# A nanobody against a GntR-type protein from Arthrobacter

The nanobody covered a surface made of two helical stretches and neighbouring loops, including the segment at the N-terminus, where aliphatic side chains mingled with polar and charged ones. The target was an HTH GntR-type domain-containing protein from Arthrobacter, possibly a single domain of it. All structures and binding effects here were computed, and only experiments could confirm them.

Target sequence: MLIRLTPDNASPLHEQIAGAIRQGILEGSLVDGERLPAAKALGESLGVSLHTVLHAYQDLRGQGLIELRRGRGAVVTAPETASREHATRILDEAARQLAGLGLSTETTLALFRQRLDRGKAS

Starting nanobody: QVQLVESGGGSVQAGGSLRLSCAASGRTISTYHMAWFRQAPGKERENVAVISWDGDSTYYAESVKGRFTISRDNAKNTVYLQMNSLKPEDTAVYYCAARLVISGRNGGPRDYAYWGQGTQVTVSS

The two are predicted to dock like this:
Amino acid sequence: MLIRLTPDNASPLHEQIAGAIRQGILEGSLVDGERLPAAKALGESLGVSLHTVLHAYQDLRGQGLIELRRGRGAVVTAPETASREHATRILDEAARQLAGLGLSTETTLALFRQRLDRGKAS
Amino acid sequence: QVQLVESGGGSVQAGGSLRLSCAASGRTISTYHMAWFRQAPGKERENVAVISWDGDSTYYAESVKGRFTISRDNAKNTVYLQMNSLKPEDTAVYYCAARLVISGRNGGPRDYAYWGQGTQVTVSS
């Protein structure tokens, strides 16, 4: 996946960086235990400040998608490949079934979030 | 903004060796996974070797395993492909390519953001 940052985008740069990494983890192109570079080195490669990359890494850590290691960058903490592939199959079937209902993507995502939140509370 | 220039290609007899170099400029490649691809006439471009951004992991196509070695020197901003025991089947244009580490380490040609112009390797019987 090619990452492209857009400084004039409505999304802040740190959100764009975190989003690209999250997508890579969820797609399986970034695997559990894989190291990411130190924030300074990544910032130099992307042409953004160290603080922008640190913000992205802290967001990902808060989401449980990476661990931070001193002086070495971040380590990916991804769901096991089999579990991710199984979840994808479930979601593909659900998306197929939901496509016929005429709901907007936004409405569908809101409903799914609600169902997930109820599952955690039970 | 990474520019890649390959060198070291040429003609060699079967069983011989060549060392390809890929010099990068514009930005450091220290956060890029680096790869060599090759394309023979009439064939699709194929991944030959990959080295991770930190140098800790490598991948080789089965057809070159044990004969080719990818390496990197981040201080020189350069990647190498040592090709030993060359066969006529290795005849191709060899391309250096880079993908940013946060895009993952596996991927086809579409996942690589920067490409060199290629260097010809010809292996005679």
């Amino acid at each position: 996946m090619l990452i492209r940052l857009t400084p004039d985008n409505a999304s802040p740069l740190h959100e764009q960086i975190a989003g690209a990494i999250r997508q890579g983890i969820l797609e399986g192109s970034l695997v559990d235990g894989e190291r990411l570079p130190a924030a300074k080195a990544l910032g130099e490669s992307l042409g953004v400040s160290l603080h922008t990359v640190l913000h992205a890494y802290q967001d990902l850590r808060g989401q449980g998608l990476i661990e931070l290691r001193r002086g070495r960058g971040a380590v990916v903490t991804a769901p096991e490949t089999a579990s991710r592939e199984h979840a994808t199959r479930i979601l593909d079937e659900a998306a197929r079934q939901l496509a016929g209902l005429g709901l907007s993507t936004e409405t569908t995502l809101a409903l799914f979030r609600q169902r997930l939140d109820r599952g955690k509370a039970s | 903004q990474v520019q890649l220039v390959e060198s070291g290609g040429g003609s060699v007899q079967a069983g011989g060796s060549l060392r390809l170099s890929c010099a990068a400029s514009g930005r450091t490649i220290s956060t890029y996974h680096m790869a060599w691809f090759r394309q023979a006439p009439g064939k699709e471009r194929e991944n030959v070797a990959v080295i991770s951004w930190d140098g800790d992991s490598t991948y080789y196509a089965e057809s070159v395993k044990g004969r080719f070695t990818i390496s990197r020197d981040n201080a020189k901003n350069t990647v190498y492909l040592q090709m030993n025991s060359l066969k006529p089947e290795d005849t191709a244009v060899y391309y250096c390519a880079a993908r940013l580490v946060i895009s993952g380490r596996n991927g086809g040609p579409r996942d690589y953001a920067y490409w060199g112009q290629g260097t010809q390797v010809t292996v005679s019987s």

Numbering runs sequentially along each chain, with no antibody scheme. At the outset, the binder's CDR1 lay along the target helix carrying Ala41, Glu44 and Ser45, and CDR2 met the target loop from Arg35 to Pro37. CDR3 spread from the target's N-terminus across Ile21, Leu42 and Leu46 to Ser29 and Glu34. Each variant was made from, and compared with, the best design so far, called the baseline.

## The N-terminal segment and the Arg35 loop

Lysine in place of the binder's Ser103 left predicted binding unchanged. The serine in CDR3 had only grazed the target's Met1, Ile3 and Ser29, whereas lysine rested against Leu2 and Ile3. Meanwhile, the backbone hydrogen bond from the binder's Arg105 to target Ser29 disappeared, perhaps offsetting the gain. The starting design remained the baseline.

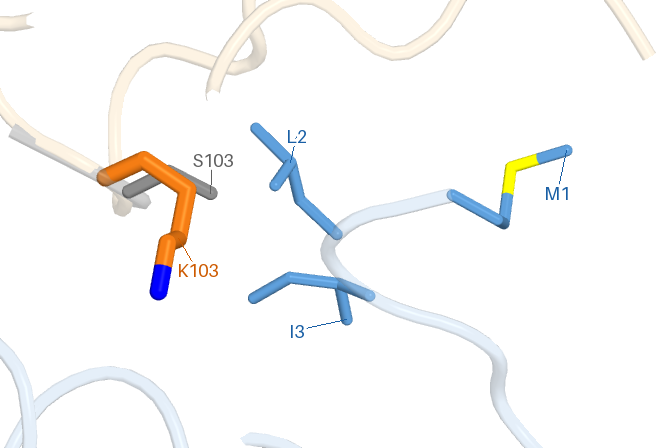
Lysine in place of Ser103 beside target Met1, Leu2 and Ile3, with the old side chain gray, the new one orange and target residues blue, as in all the close-ups. The close-ups each come from a single predicted structure, whose polar contacts are dashed; the description keeps to bonds found in a majority of the models.

Tryptophan in place of Thr31, together with glutamate in place of Asp56, reduced predicted binding. The binder's Thr31 had nestled against target Pro37, Ala41 and Ser45, hydrogen-bonding to the last, while Asp56 had formed a salt bridge with target Arg35. The variant could not be placed reliably. An indole may have been too bulky for the threonine's site, but the two replacements could not be separated.

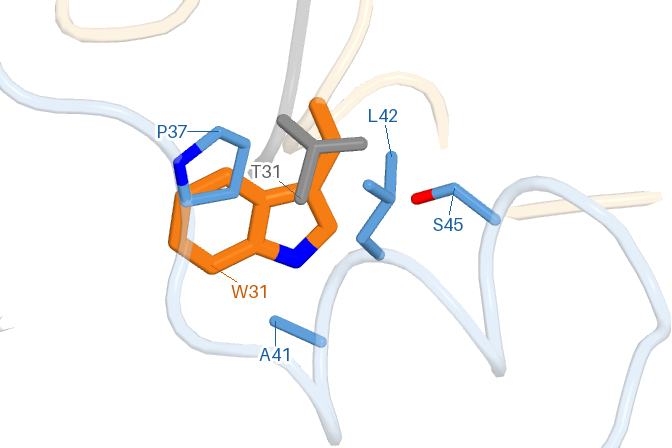
Tryptophan in place of Thr31, with target Pro37, Ala41, Leu42 and Ser45.

With asparagine in place of Thr28 and aspartate in place of Trp53, predicted binding was reduced. The binder's Thr28 had merely brushed target Ser45, but Trp53 in CDR2 had covered Arg35, Leu36 and Pro37 and hydrogen-bonded to the Arg35 backbone. No dependable binding geometry emerged. Loss of the indole was the likelier cause, though it was not isolated here.

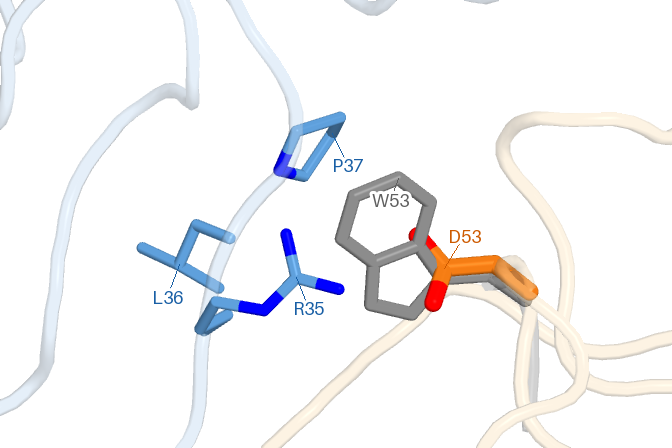
Aspartate in place of Trp53, laid onto the earlier design's pose, near target Arg35, Leu36 and Pro37.

Leucine in place of Trp53, on its own, reduced predicted binding and left the placement uncertain. Leucine is hydrophobic, but it lacks the broad face and the NH donor of an indole. The target's Arg35 loop apparently needed more than a nonpolar neighbour.

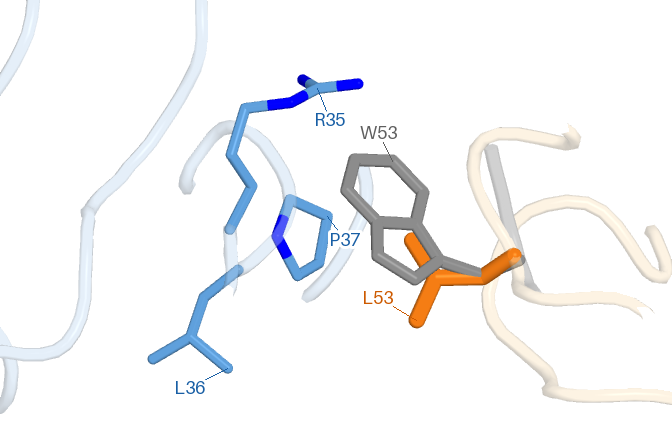
Leucine in place of Trp53, laid onto the earlier design's pose, beside target Arg35, Leu36 and Pro37.

## CDR3 and the surrounding rim

Predicted binding was unchanged by phenylalanine in place of Ser103 combined with asparagine in place of Asp111. The ring lay against the target's Met1, Leu2 and Ile3, which serine had scarcely engaged. However, the binder's Asp111 had hydrogen-bonded to the Met1 backbone, and asparagine only skimmed that residue. The effects may have cancelled, or both may have been small.

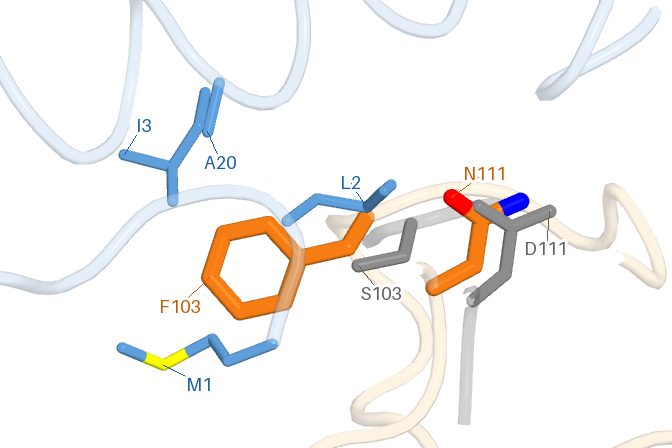
Phenylalanine in place of Ser103 and asparagine in place of Asp111, with target Met1, Leu2, Ile3 and Ala20.

Leucine in place of the binder's Gly104 reduced predicted binding. The glycine had been in faint contact with target Ser29 and Leu30, and the variant had no trustworthy pose. There may have been no room for a side chain, or CDR3 may have needed a backbone conformation that glycine adopts most easily.

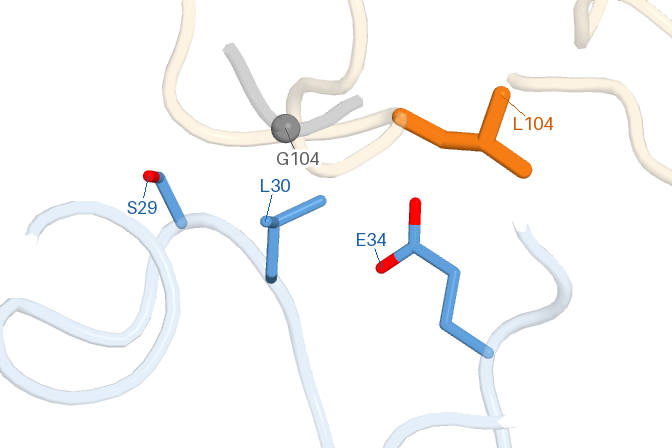
Leucine in place of Gly104, laid onto the earlier design's pose, near target Ser29, Leu30 and Glu34.

Leucine in place of the binder's Ser103 made no appreciable difference to predicted binding. It turned serine's glancing contacts into firmer contact with target Ile3, so extra nonpolar surface at this spot seemed to be worth little.

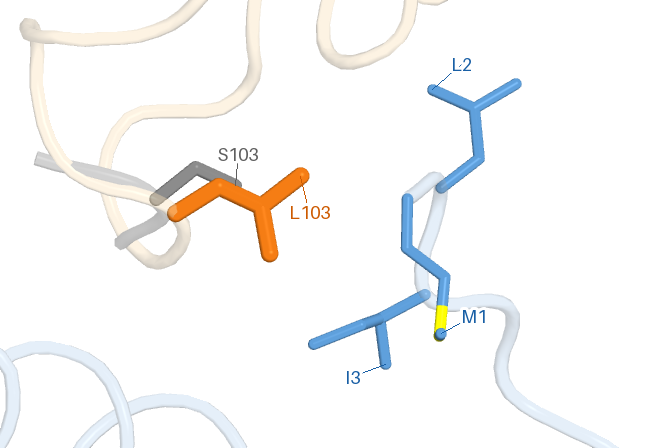
Leucine in place of Ser103, beside target Met1, Leu2 and Ile3.

Arginine in place of Ile102, paired with serine in place of Asp111, reduced predicted binding. The binder's Ile102 had sat among target Ile3, Ile21 and Leu42, and Asp111 had held the Met1 backbone. The new complex was too uncertain to interpret. Burying a charge among aliphatic side chains would be costly, although the serine may have contributed too.

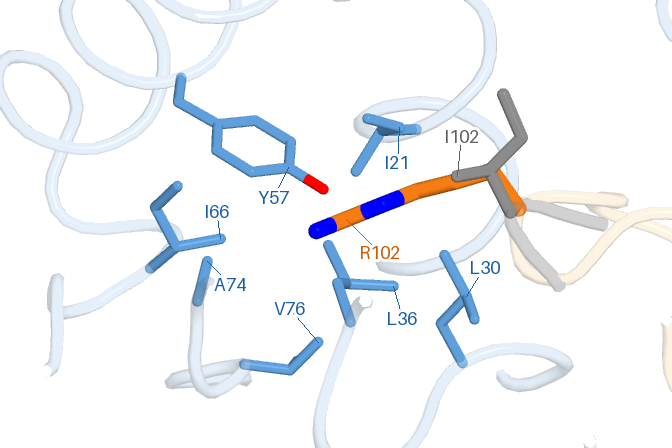
Arginine in place of Ile102, laid onto the earlier design's pose, with target residues including Ile21, Leu30 and Leu36.

Serine in place of Asn106 left predicted binding where it was. The asparagine had just reached target Ser29, and serine made no lasting contact. Elsewhere, the binder's Tyr32 met target Ser45 and its Leu100 met Leu42, while Arg105 lost its backbone hydrogen bond to Ser29. Position 106 looked peripheral.

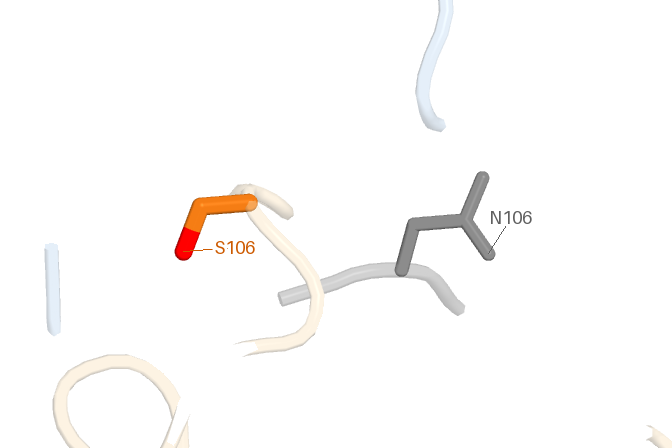
Serine in place of Asn106, with the old binder laid onto the new pose and no target residue near enough to draw.

Glutamine in place of Thr31 and histidine in place of Gly104 together reduced predicted binding. Both enlarged small binder residues, one fitted against target Pro37, Ala41 and Ser45, the other close to Ser29 and Leu30. With no reliable pose, crowding at either site was only a plausible explanation.

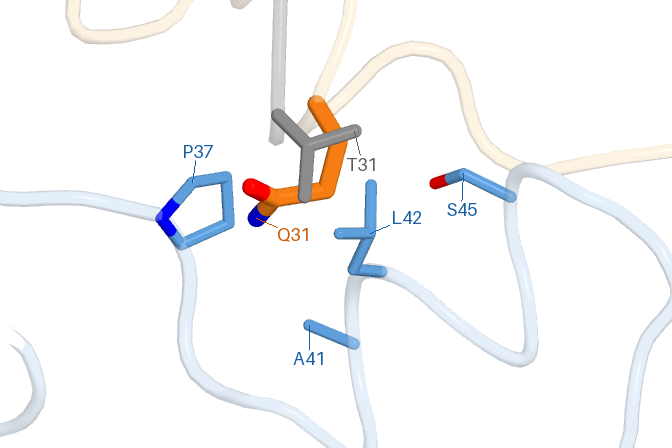
Glutamine in place of Thr31, with target Pro37, Ala41, Leu42 and Ser45.

With glycine in place of the binder's Ser103, predicted binding was unchanged. Glycine kept the same light touch on target Met1, Ile3 and Ser29, suggesting that the serine hydroxyl had contributed little. The baseline was still the starting design.

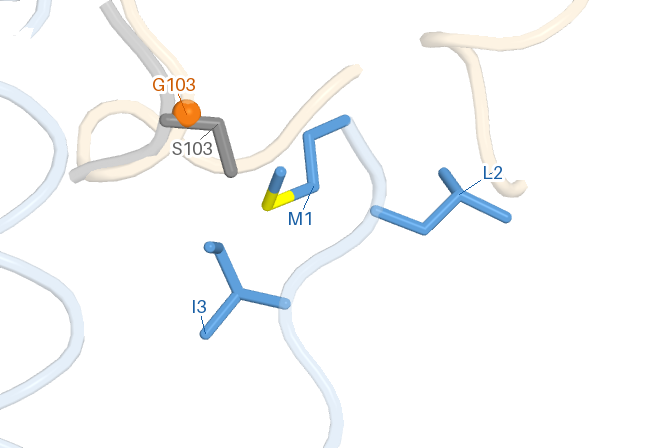
Glycine in place of Ser103, next to target Met1, Leu2 and Ile3.

Serine in place of Arg27, with glutamine in place of Ser103, improved predicted binding. The binder's Arg27 had hydrogen-bonded to the backbone of target Glu44 and leaned on Ser45, whereas serine made no steady contact. Gln103 lay along target Leu2 and Ile3 and hydrogen-bonded to the backbone of Met1 and Ile3. An amide suits exposed main chain and may explain the gain, but neither replacement was tested alone. Both entered the baseline.

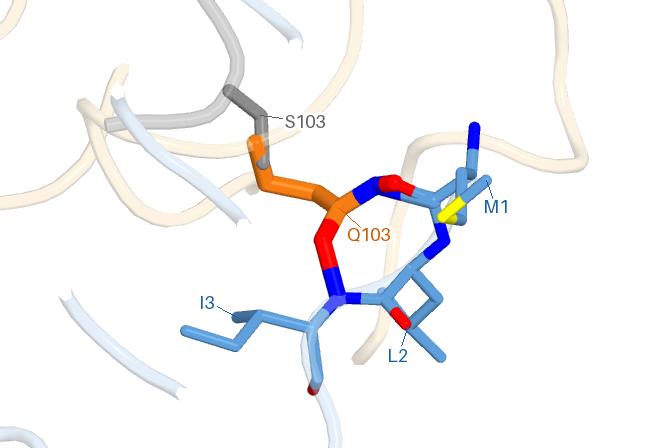
Glutamine in place of Ser103, with target Met1, Leu2 and Ile3.

Tyrosine in place of the binder's Arg105 reduced predicted binding, and the variant could not be positioned with confidence. In this baseline the arginine only brushed target Ser29, so its contacts did not explain the loss. It had formed a salt bridge with target Glu34 in the starting design, however, and its charge may still have mattered.

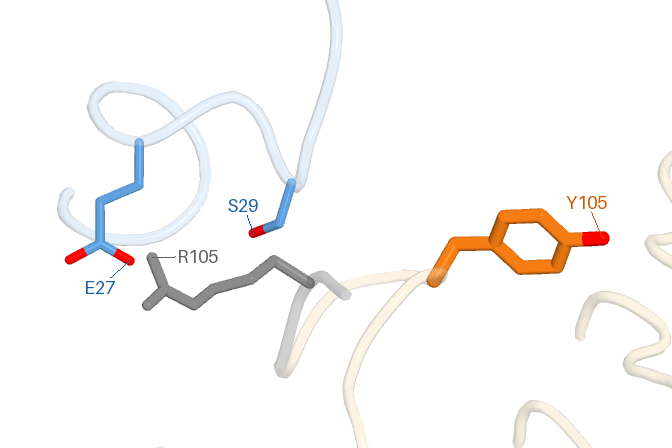
Tyrosine in place of Arg105, laid onto the earlier design's pose, near target Glu27 and Ser29.

## The hydrophobic patch around Ile21

Proline in place of the binder's Ile102 sharply reduced predicted binding. Isoleucine had contacted target Ile3, Ile21 and Leu42, and no convincing pose remained without it. Proline has less reach, lacks a backbone NH and restricts the main chain, so it may have both uncovered the patch and distorted CDR3.

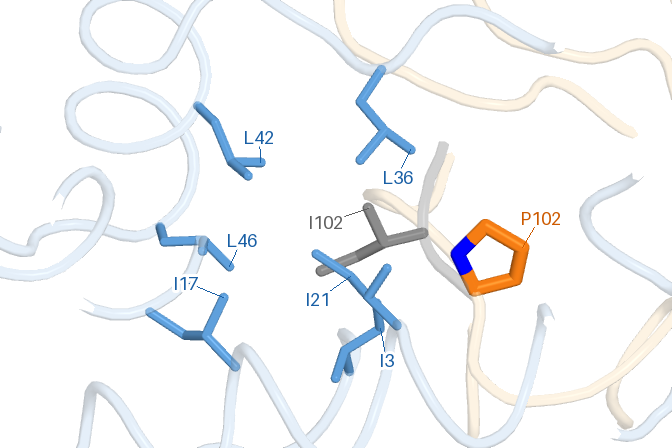
Proline in place of Ile102, among target residues including Ile3, Ile21 and Leu42.

Predicted binding improved with phenylalanine in place of the binder's Val101. Valine had reached only target Pro37, while the ring also engaged Ile21, Leu30, Leu36 and Leu42, apparently occupying an underfilled hydrophobic hollow. Its neighbours adjusted: Leu100 left target Leu46, Ile102 left Leu42, and Gln103 no longer rested on Ile3. In CDR1, Thr31 settled against target Leu42 and Ser45, and the Thr28 backbone hydrogen-bonded to Ser45. This variant became the baseline.

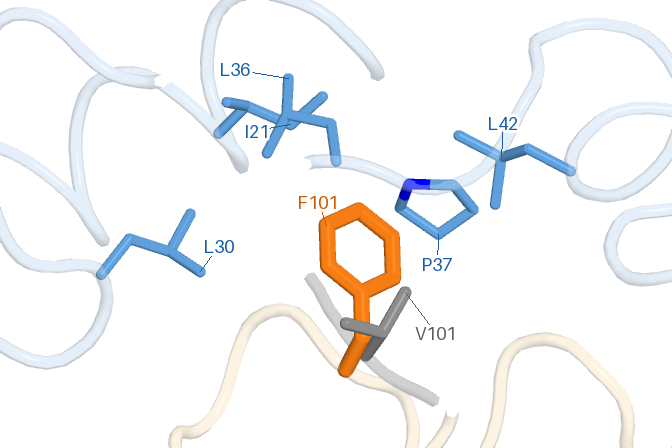
Phenylalanine in place of Val101, with target Ile21, Leu30, Leu36, Pro37 and Leu42.

Asparagine in place of Ser27, along with phenylalanine in place of Leu100, improved predicted binding. The binder's Ser27 had by then acquired a hydrogen bond to the target's Ser45 backbone, which asparagine kept. Leu100 had contacted target Ile3, and phenylalanine added Leu2, Leu42 and Leu46, though the binder's Thr28 lost its bond to Ser45. Wider nonpolar coverage was the likelier source of the gain, without being isolated. Both replacements were carried forward.

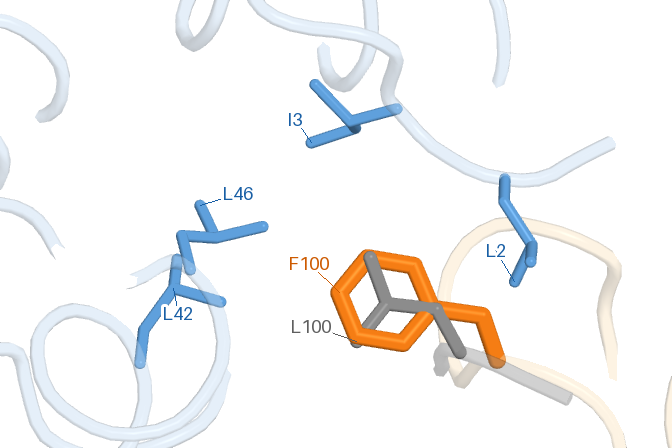
Phenylalanine in place of Leu100, with target Leu2, Ile3, Leu42 and Leu46.

Tryptophan in place of the binder's Ile102 improved predicted binding. Isoleucine had been touching target Ile3, Ala20 and Ile21; the indole kept Ala20 and Ile21 and traded Ile3 for Leu46. The binder's Thr28 gained backbone hydrogen bonds to target Glu44 and Ser45, and Asn27 exchanged its bond to Ser45 for simple contact. The binder's Phe100 drew away from Ile3, and its Asp54 lay less closely against Arg35. The broad ring probably suited the patch better, and it joined the baseline.

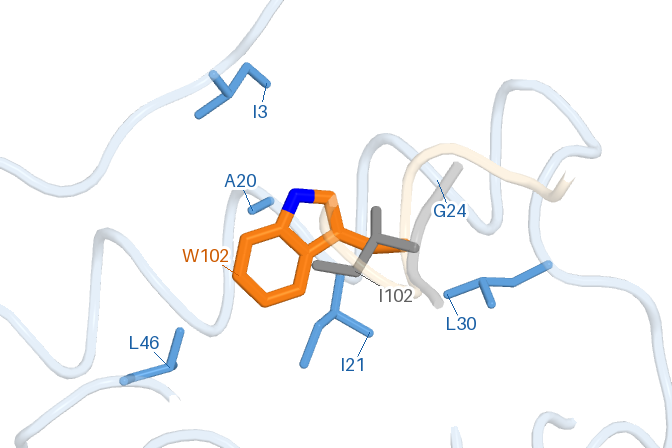
Tryptophan in place of Ile102, with target residues including Ala20, Ile21 and Leu46.

## The charged edge at Arg35

Histidine in place of the binder's Asp56 left predicted binding unchanged, so the baseline stood. The aspartate's salt bridge to target Arg35 vanished, and histidine found no stable partner. That bridge appeared dispensable, perhaps because the binder's Asp54 also paired with the arginine.

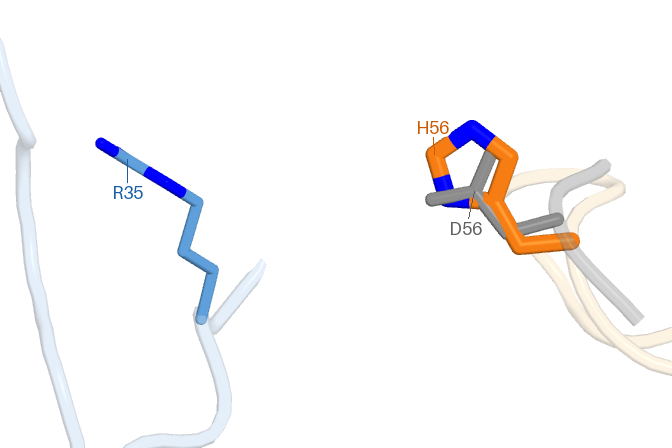
Histidine in place of Asp56, near target Arg35.

## What this target wants from a binder

The best design carried Asn27, Phe100, Phe101, Trp102 and Gln103 as replacements. Its predicted binding was greatly improved over the start, and its interface was modelled with confidence.

Final nanobody: QVQLVESGGGSVQAGGSLRLSCAASGNTISTYHMAWFRQAPGKERENVAVISWDGDSTYYAESVKGRFTISRDNAKNTVYLQMNSLKPEDTAVYYCAARFFWQGRNGGPRDYAYWGQGTQVTVSS

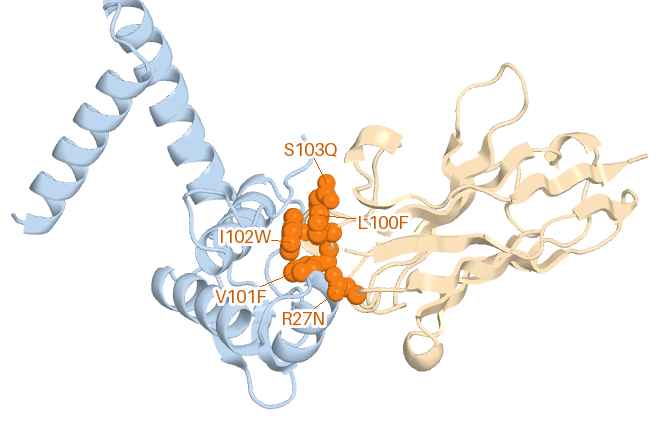
The whole final complex, with the target pale blue, the binder pale orange and side chains that differ from the start as orange spheres.

Above all, the predictions favored aromatic side chains at binder positions 100 to 102, covering the target's Leu2, Ala20, Ile21, Leu30, Pro37, Leu42 and Leu46. The evidence was cleanest for Phe101 and Trp102, each introduced alone. The binder's Trp53 was worth keeping over target Leu36 and Pro37.

Around that core, the favored design used the binder's Thr28, Thr31 and Tyr32 to hydrogen-bond with the target helix at Glu44 and Ser45. It paired binder Asp54 and Asp56 with target Arg35, and binder Arg105 with target Glu34. Binder positions 56, 103 and 106 tolerated change, and Gln103 kept no firm contact in the final model.

The predictions argued against proline at binder position 102, leucine at 53 or 104, and tyrosine at 105. Less certainly, because they came with other replacements, a charge at 53 or 102 and larger side chains at 31 were also best avoided.